Biochemist: The site on this target, a rubrerythrin diiron-binding domain-containing protein from unclassified Candidatus Omnitrophota, is a helical surface with leucines and alanines set among acidic and basic residues. How does a nanobody cover the greasy parts without stranding a charge?

Target sequence: MISKERLLAGLNESIYIEEGMITLYANFAKALLKETRDIEEKTKDKIIKLLSGLYRDSTRHKESIESLIKDITKSAINEY

Starting nanobody: QVQLVETGGGLVQTGGSLRLSCKASGRTSDIYNVGWFRQAPGKERDFVAKILVLFGLTTYADSVKGRFTISRDNASNMVYLLMNNLKPEDTAVYYCAAGLDESFYLNGDKDMDYWGQGTQVTVSS

The predicted pose of the binder on its target:
Amino acid sequence: MISKERLLAGLNESIYIEEGMITLYANFAKALLKETRDIEEKTKDKIIKLLSGLYRDSTRHKESIESLIKDITKSAINEY
Amino acid sequence: QVQLVETGGGLVQTGGSLRLSCKASGRTSDIYNVGWFRQAPGKERDFVAKILVLFGLTTYADSVKGRFTISRDNASNMVYLLMNNLKPEDTAVYYCAAGLDESFYLNGDKDMDYWGQGTQVTVSS
């Protein structure tokens, strides 16, 4: 069992991590646009597809955690 | 299902400017890129510009680089094509198109999934 406060702290840390990953994926996609040598356009598109999927996954994860934080914050339950 | 509606076409003199707008509606959360294509009479539909929605990356046909700017307003699902320093060879029907695929560097019309009705741009000398 863990306390409500410790559970919420862990969930907030997970949001921070997801936000960092979203920023990383976006920055990598922008850097790829500037790099023109040694990478075919078809390969760049494959990388963009991967980064897009990762960005969307992290966004979904963040949204799910935010919803859970709201539910836990409103609950009268203090042990999980 | 996505619907695209272009506005802003018209008649303009050489050297002039025009801004086209594309409004997306329907299942817009699945749209990954939005582009502009143009078709002059008797010619194939040619790529003009594209923006990748998620990362805001843009690419342009060589013939319009430095003159045209594509941009997007996330809040309104509007995509714009600002066309400066227009030339008679820019005369065409301009189409907005949306893709469900993250194919940013591949710019063929077969790479797009939804198309608008087109708006006429006429550049007079």
């Amino acid at each position: 069992m863990i306390s409500k406060e410790r559970l919420l702290a862990g969930l907030n840390e997970s949001i921070y991590i997801e936000e960092g990953m979203i920023t990383l994926y976006a920055n990598f996609a922008k850097a790829l646009l500037k790099e023109t040598r040694d990478i075919e356009e078809k390969t760049k598109d494959k990388i963009i597809k991967l980064l897009s999927g990762l960005y969307r996954d992290s966004t979904r994860h963040k949204e799910s955690i935010e919803s859970l934080i709201k539910d836990i914050t409103k609950s009268a339950i203090n042990e999980y | 299902q996505v619907q695209l509606v272009e506005t802003g076409g018209g008649l303009v003199q050489t050297g002039g400017s025009l801004r086209l707008s594309c409004k997306a509606s329907g299942r817009t959360s699945d749209i990954y890129n939005v582009g502009w294509f143009r078709q002059a009479p008797g010619k194939e539909r040619d790529f003009v510009a594209k923006i990748l929605v998620l990362f805001g990356l843009t690419t342009y046909a060589d013939s319009v680089k430095g003159r045209f700017t594509i941009s997007r307003d996330n809040a309104s699902n509007m995509v714009y094509l600002l066309m400066n320093n227009l030339k008679p060879e820019d005369t065409a029907v301009y189409y907005c198109a949306a893709g469900l695929d993250e194919s940013f560097y591949l710019n063929g019309d077969k790479d797009m999934d939804y198309w608008g009705q087109g708006t006429q741009v006429t550049v007079s000398s």

Structural biologist: We can take that one design at a time. All the structures, and every verdict on whether binding rises, falls or holds, are computed rather than measured. Numbering runs sequentially along each chain, without an antibody scheme. The reference is the best design so far, initially the starting nanobody.

Biochemist: In the binder's CDR3, F104 rests against target L33 and makes a backbone hydrogen bond to target D45. Is F104→A an upgrade or a downgrade?

Structural biologist: A predicted downgrade, with no reliable docking arrangement. Alanine keeps the backbone but removes the ring, so the likely loss is nonpolar cover for L33. The reference stands.

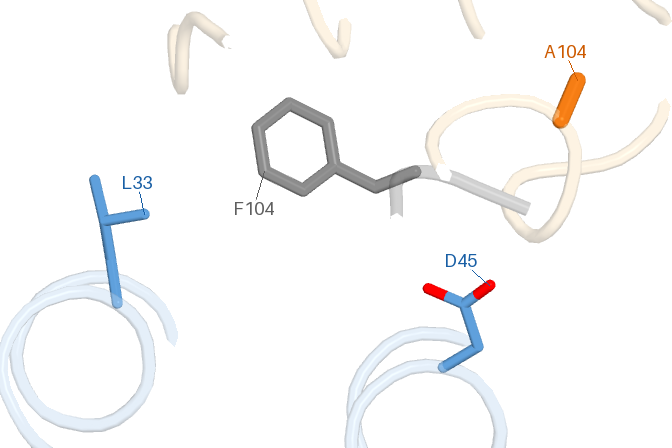
F104→A near target L33 and D45, laid onto the earlier pose, with the old side chain gray, the new one orange and target residues blue. Throughout, dashed lines are the polar contacts of just the one model drawn; some don't hold up in repeat predictions, and the text doesn't count them.

Biochemist: Binder L57, in CDR2, lies against target A29, K30 and L33. Binder E102, in CDR3, contacts target K49 and S52 and forms a salt bridge with R56. After L57→I/E102→Y, how well does it bind?

Structural biologist: Probably less well, and its placement is uncertain. Tyrosine gives up the charge that pairs with R56, while isoleucine branches closer to the backbone than leucine. Either could hurt, and neither is kept.

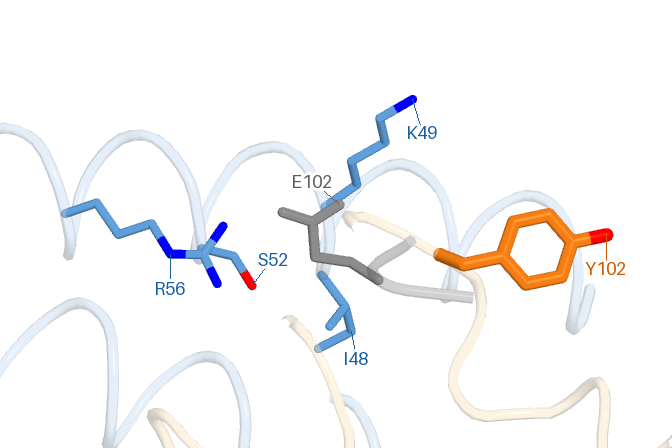
E102→Y with target I48, K49, S52 and R56.

Biochemist: Binder Y105, also in CDR3, lies along target L33, E41, K44 and D45, with a backbone hydrogen bond to D45. Which direction does binding move with Y105→D?

Structural biologist: Downward, by prediction, and no convincing complex emerges. Aspartate removes a broad ring and would put negative charge near E41 and D45, both plausible penalties. Tyrosine stays.

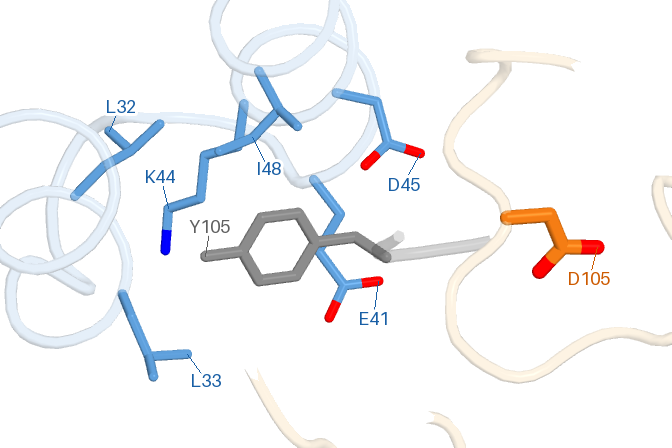
Y105→D, laid onto the earlier pose, with target L33, E41, K44 and D45.

Biochemist: In CDR2, binder F55 nestles among target A26, A29, L51, S52 and Y55. Does F55→W reduce binding?

Structural biologist: Yes, it is predicted to, and the pose is too uncertain to read. The small alanines plausibly leave room for a phenyl ring, with tryptophan's double ring harder to accommodate. The reference is unchanged.

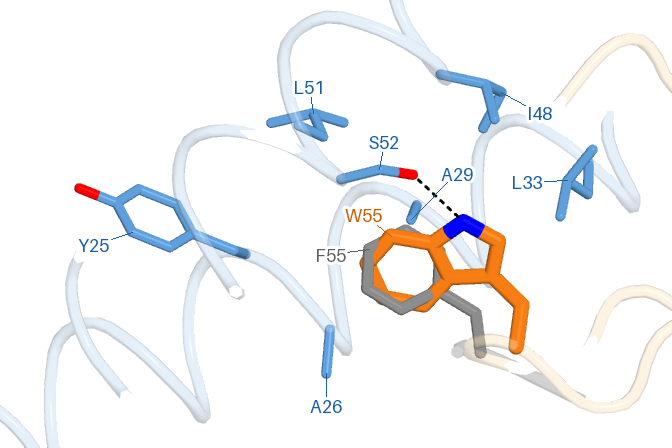
F55→W with target A26, A29, L51 and S52.

Biochemist: Next door, binder L54 touches target S52 and Y55. Could L54→I cost the binder some of its grip?

Structural biologist: No, the modelled grip tightens. Isoleucine touches the same residues, so the contacts don't explain the gain. Its branching may suit the local loop shape better. I54 enters the reference.

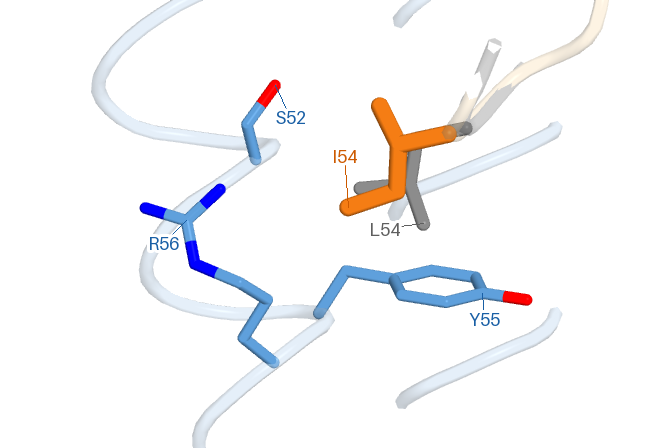
L54→I with target S52, Y55 and R56.

Biochemist: In this reference, binder F104 meets target I48 as well as L33, and retains its backbone bond to D45. Would F104→W be expected to raise or lower binding?

Structural biologist: Lower it, most likely by a lot, with no dependable pose. Since alanine also loses ground, I infer that this spot needs a ring of limited size. We keep phenylalanine.

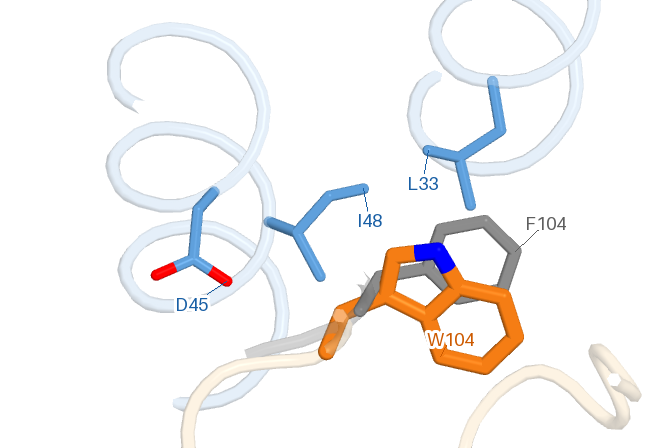
F104→W with target L33, D45 and I48.

Biochemist: Binder Y32, in CDR1, leans on target R56, while binder S103, in CDR3, only grazes target D45. Is Y32→H/S103→I an upgrade or a downgrade?

Structural biologist: A predicted upgrade, and both join the reference. H32 only brushes R56, and I103 hardly meets D45. Elsewhere, binder Y105 gains packing against target L32 and I48 and a hydrogen bond to the backbone of L33, while binder D101 loses its salt bridge with target K49. CDR3 may be settling better against the nonpolar patch, but neither mutation can take the credit alone.

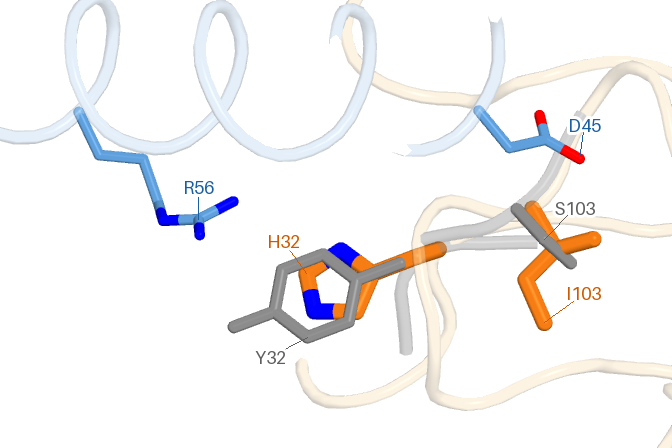
Y32→H/S103→I with target D45 and R56.

Biochemist: So binder Y105 now spans target L32, L33, E41, K44, D45 and I48, hydrogen-bonding to both L33 and D45. After Y105→F, how well does it bind?

Structural biologist: Probably about as well as before. Phenylalanine keeps all the packing and the backbone bond to D45, losing only the bond to L33. That suggests the ring matters more than the hydroxyl. With no clear gain, the reference retains tyrosine.

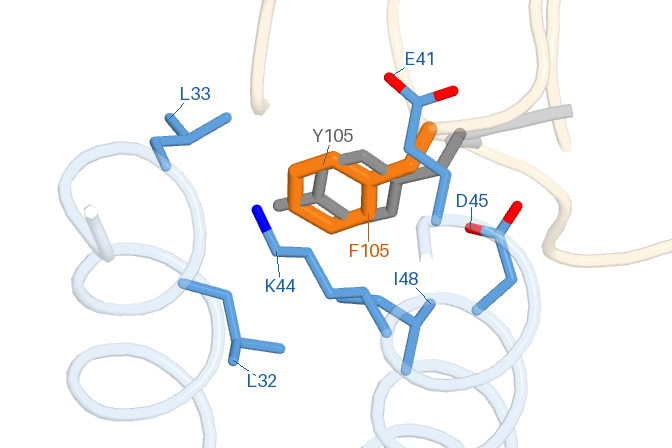
Y105→F with target L32, L33, E41, K44, D45 and I48.

Biochemist: Binder L106, in CDR3, sits against target E41 and bonds through its backbone to D45. Which direction does binding move with L106→K?

Structural biologist: Downward in the prediction. Despite the nearby acids, lysine forms no salt bridge and scarcely reaches D45. Binder Y105 loses its L32 contact and its bond to L33, and binder E102 leaves target S52. Leucine's packing may help seat the whole loop, so L106 remains.

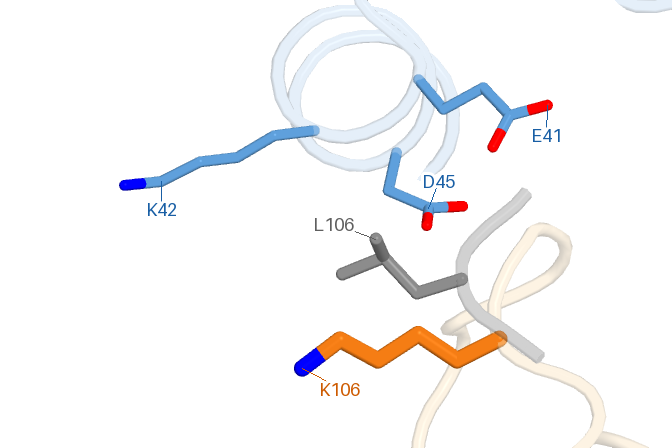
L106→K with target E41, K42 and D45.

Biochemist: Binder L57 now covers target A29 and K30. Does L57→N reduce binding?

Structural biologist: Yes, the predicted drop is large. Asparagine touches target L33 instead, and binder I54, F55 and Y105 lose contact with target S52, Y55 and L32, respectively. Binder H32 gains packing on R56 and the D101 bridge to K49 returns, without rescuing the design. A polar amide is presumably a poor partner for alanine and the hydrocarbon stem of lysine. Leucine stays.

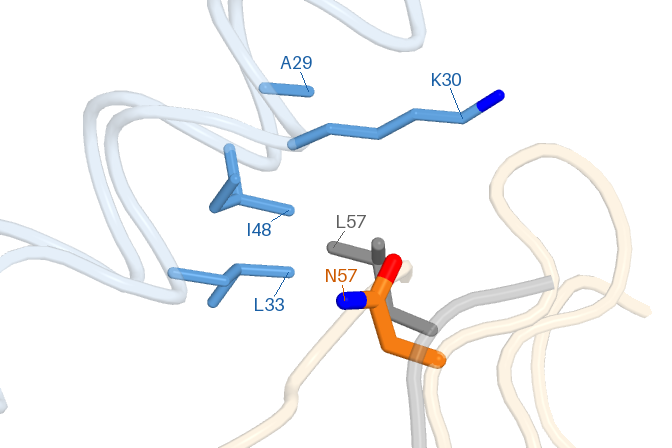
L57→N with target A29, K30 and L33.

Biochemist: Binder Y105 stretches from target L32 to I48, L106 touches E41, and both bond to D45 through their backbones. Could Y105→H/L106→H cost some grip?

Structural biologist: Yes, the computed grip loosens sharply, and no trustworthy pose remains. Histidine is aromatic, but smaller than tyrosine and much more polar than leucine, so the pair probably buries less greasy surface. Their effects can't be separated, and both are dropped.

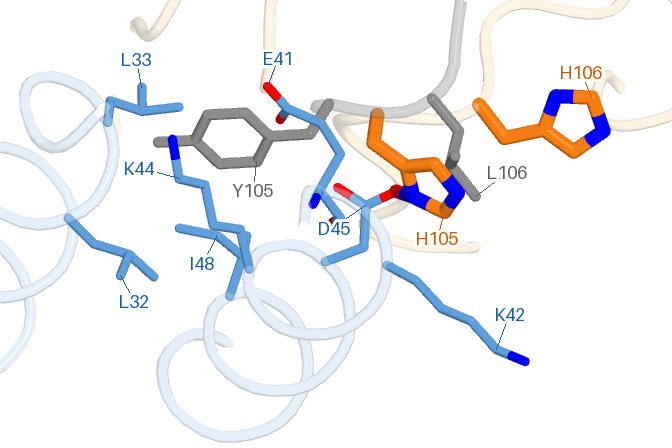
Y105→H/L106→H with target L32, L33, E41, D45 and I48.

Biochemist: Binder E102 still contacts target K49 and S52 and pairs with R56. Relative to the reference, would E102→D be expected to raise or lower binding?

Structural biologist: Raise it, most likely. Aspartate preserves the same contacts, salt bridge included, so they offer no explanation. A shorter acid may give up less flexibility on pairing with arginine. D102 is carried forward.

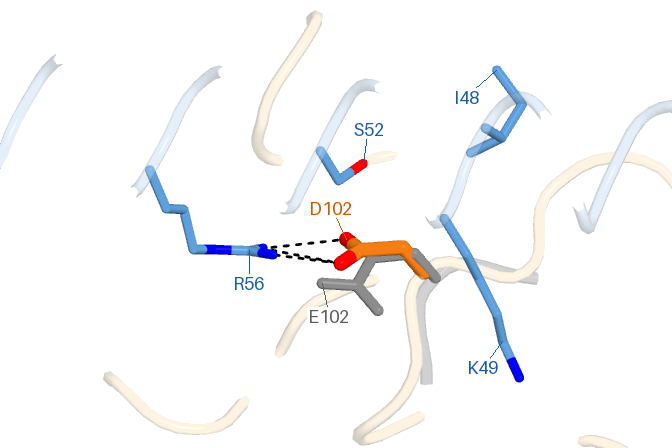
E102→D with target K49, S52 and R56.

Biochemist: Here binder F104 has its L33 contact and its backbone bond to D45 on the target. Is F104→H an upgrade or a downgrade?

Structural biologist: A large predicted downgrade. Histidine keeps both interactions and binder D101 regains target K49, but binder Y105 loses target L32. A polar ring probably gains less from covering leucine. Taken with alanine and tryptophan, this suggests that size and nonpolar character both count, and F104 stays.

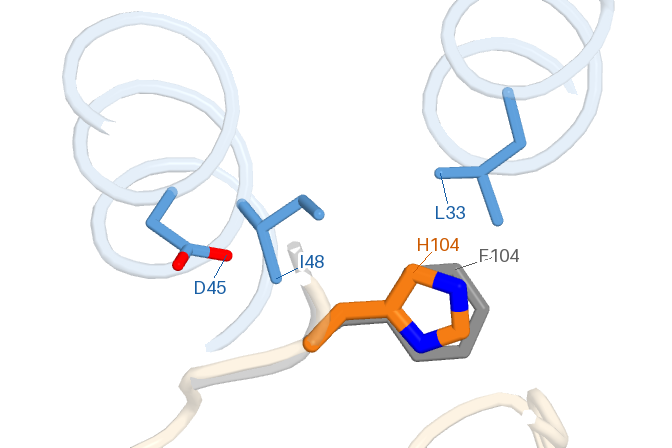
F104→H with target L33, D45 and I48.

Biochemist: Binder F55 occupies the patch around target A26, A29 and L51, and binder D102 pairs with target R56. After F55→T/D102→S, how well does it bind?

Structural biologist: Probably far less well, and it cannot be placed with confidence. Threonine would leave much of the patch uncovered, and serine cannot form a salt bridge. Either loss could be responsible. The reference holds.

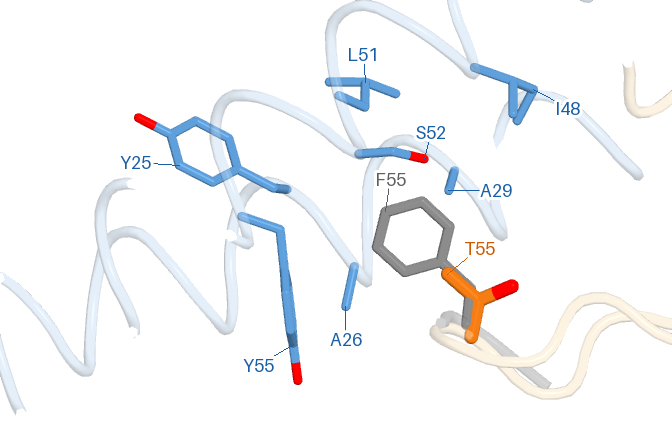
F55→T, laid onto the earlier pose, with target A26, A29, L51, S52 and Y55.

Biochemist: Binder T58, in CDR2, just skims target L33, while binder Y105 lies across L32, E41, K44, D45 and I48. Which direction does binding move with T58→W/Y105→E?

Structural biologist: Steeply downward, by prediction, and the binder shifts position. W58 still hardly touches L33. E105 contacts target K49 but sits close to the like charge of D45. Binder H32 loses a hydrogen bond to R56, and although new contacts form, including binder I54's backbone bond to target Y55, they don't compensate. Ring loss and repulsion would fit the aspartate result at this position, though W58 may contribute. Neither is kept.

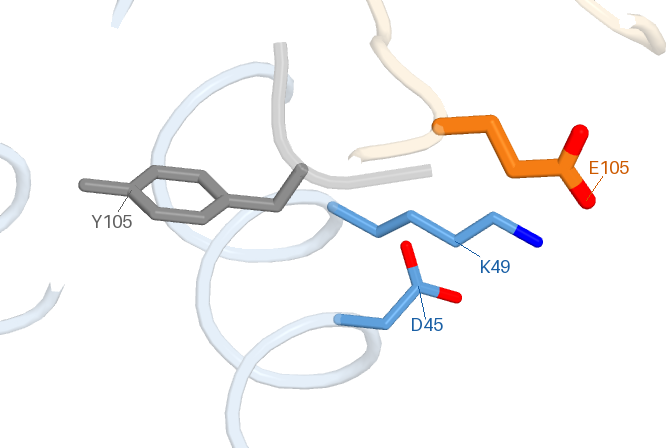
Y105→E with target D45 and K49, the old binder laid onto the new pose.

Biochemist: The reference now differs from the starting nanobody, but binder F55 still meets target A26, A29, L51, S52 and Y55. Does F55→W reduce binding in this background?

Structural biologist: Yes, a reduction is predicted again, this time with a readable pose. Tryptophan touches the same residues, but binder L57 loses target A29 and K30, and binder Y105 loses L32. The larger ring seems to fit at its neighbors' expense, so phenylalanine remains.

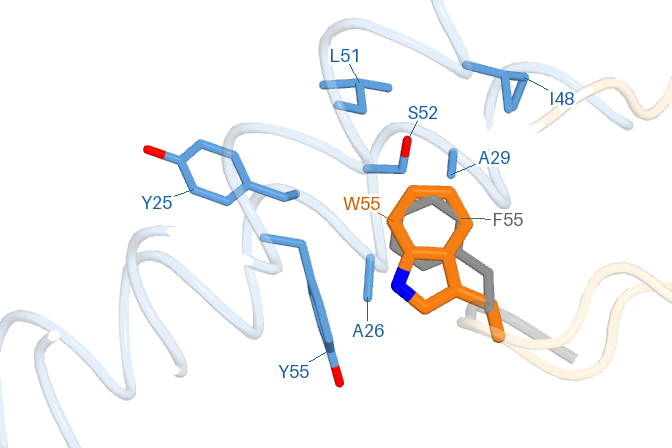
F55→W with target A26, A29, L51, S52 and Y55.

Biochemist: Binder V34, in CDR1, has no lasting target contact, and binder I103 only brushes target D45 and K49. Could V34→L/I103→S cost some grip?

Structural biologist: Yes, the modelled grip loosens. L34 makes no steady contact either. S103 hydrogen-bonds to D45, binder F104 gains target I48, and the D101 bridge returns. However, binder Y105 loses L32 and I48, and L106 loses its backbone bond to D45. Isoleucine may help shape CDR3, but the accompanying V34→L leaves that unproven. Neither mutation is adopted.

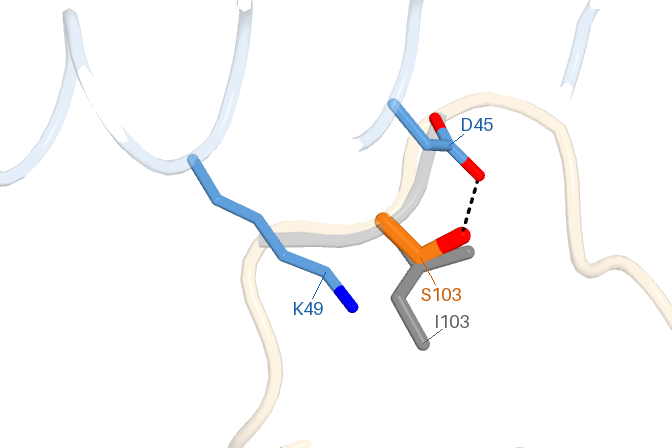
I103→S with target D45 and K49.

Biochemist: Which design comes out best overall?

Structural biologist: The one carrying Y32→H/L54→I/E102→D/S103→I. It is predicted to bind far better than the starting nanobody, with moderate confidence in its interface.

Final nanobody: QVQLVETGGGLVQTGGSLRLSCKASGRTSDIHNVGWFRQAPGKERDFVAKILVIFGLTTYADSVKGRFTISRDNASNMVYLLMNNLKPEDTAVYYCAAGLDDIFYLNGDKDMDYWGQGTQVTVSS

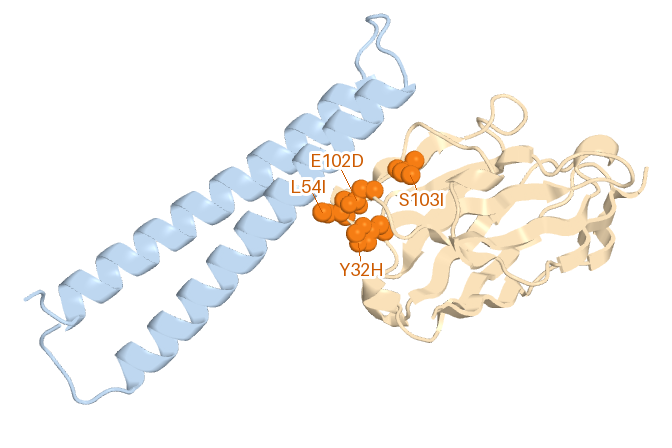
The whole final complex, with the target pale blue, the binder pale orange and the side chains that differ from the start as orange spheres.

Biochemist: What does this target want from a binder, then?

Structural biologist: The predictions favor well-fitted nonpolar side chains, with an acid facing target R56. In the binder's CDR2, that means F55 over target A26, A29 and L51, I54 against S52 and Y55, and L57 on A29 and K30. In CDR3, they favor F104 on target L33, tyrosine or phenylalanine at 105 reaching L32 and I48, and L106 beside E41, all three bonding through their backbones to D45. Binder D102 pairs with R56, which H32 also hydrogen-bonds in the final model. H32 and I103 are supported only as a pair.

They disfavor tryptophan at binder positions 55 and 104, alanine or histidine at 104, asparagine at 57, an acid at 105 and lysine at 106. An extra polar contact is no guarantee of progress: binder D101's bridge to target K49 reappears in several designs predicted to be weaker, each of which loses the contact between binder Y105 and target L32.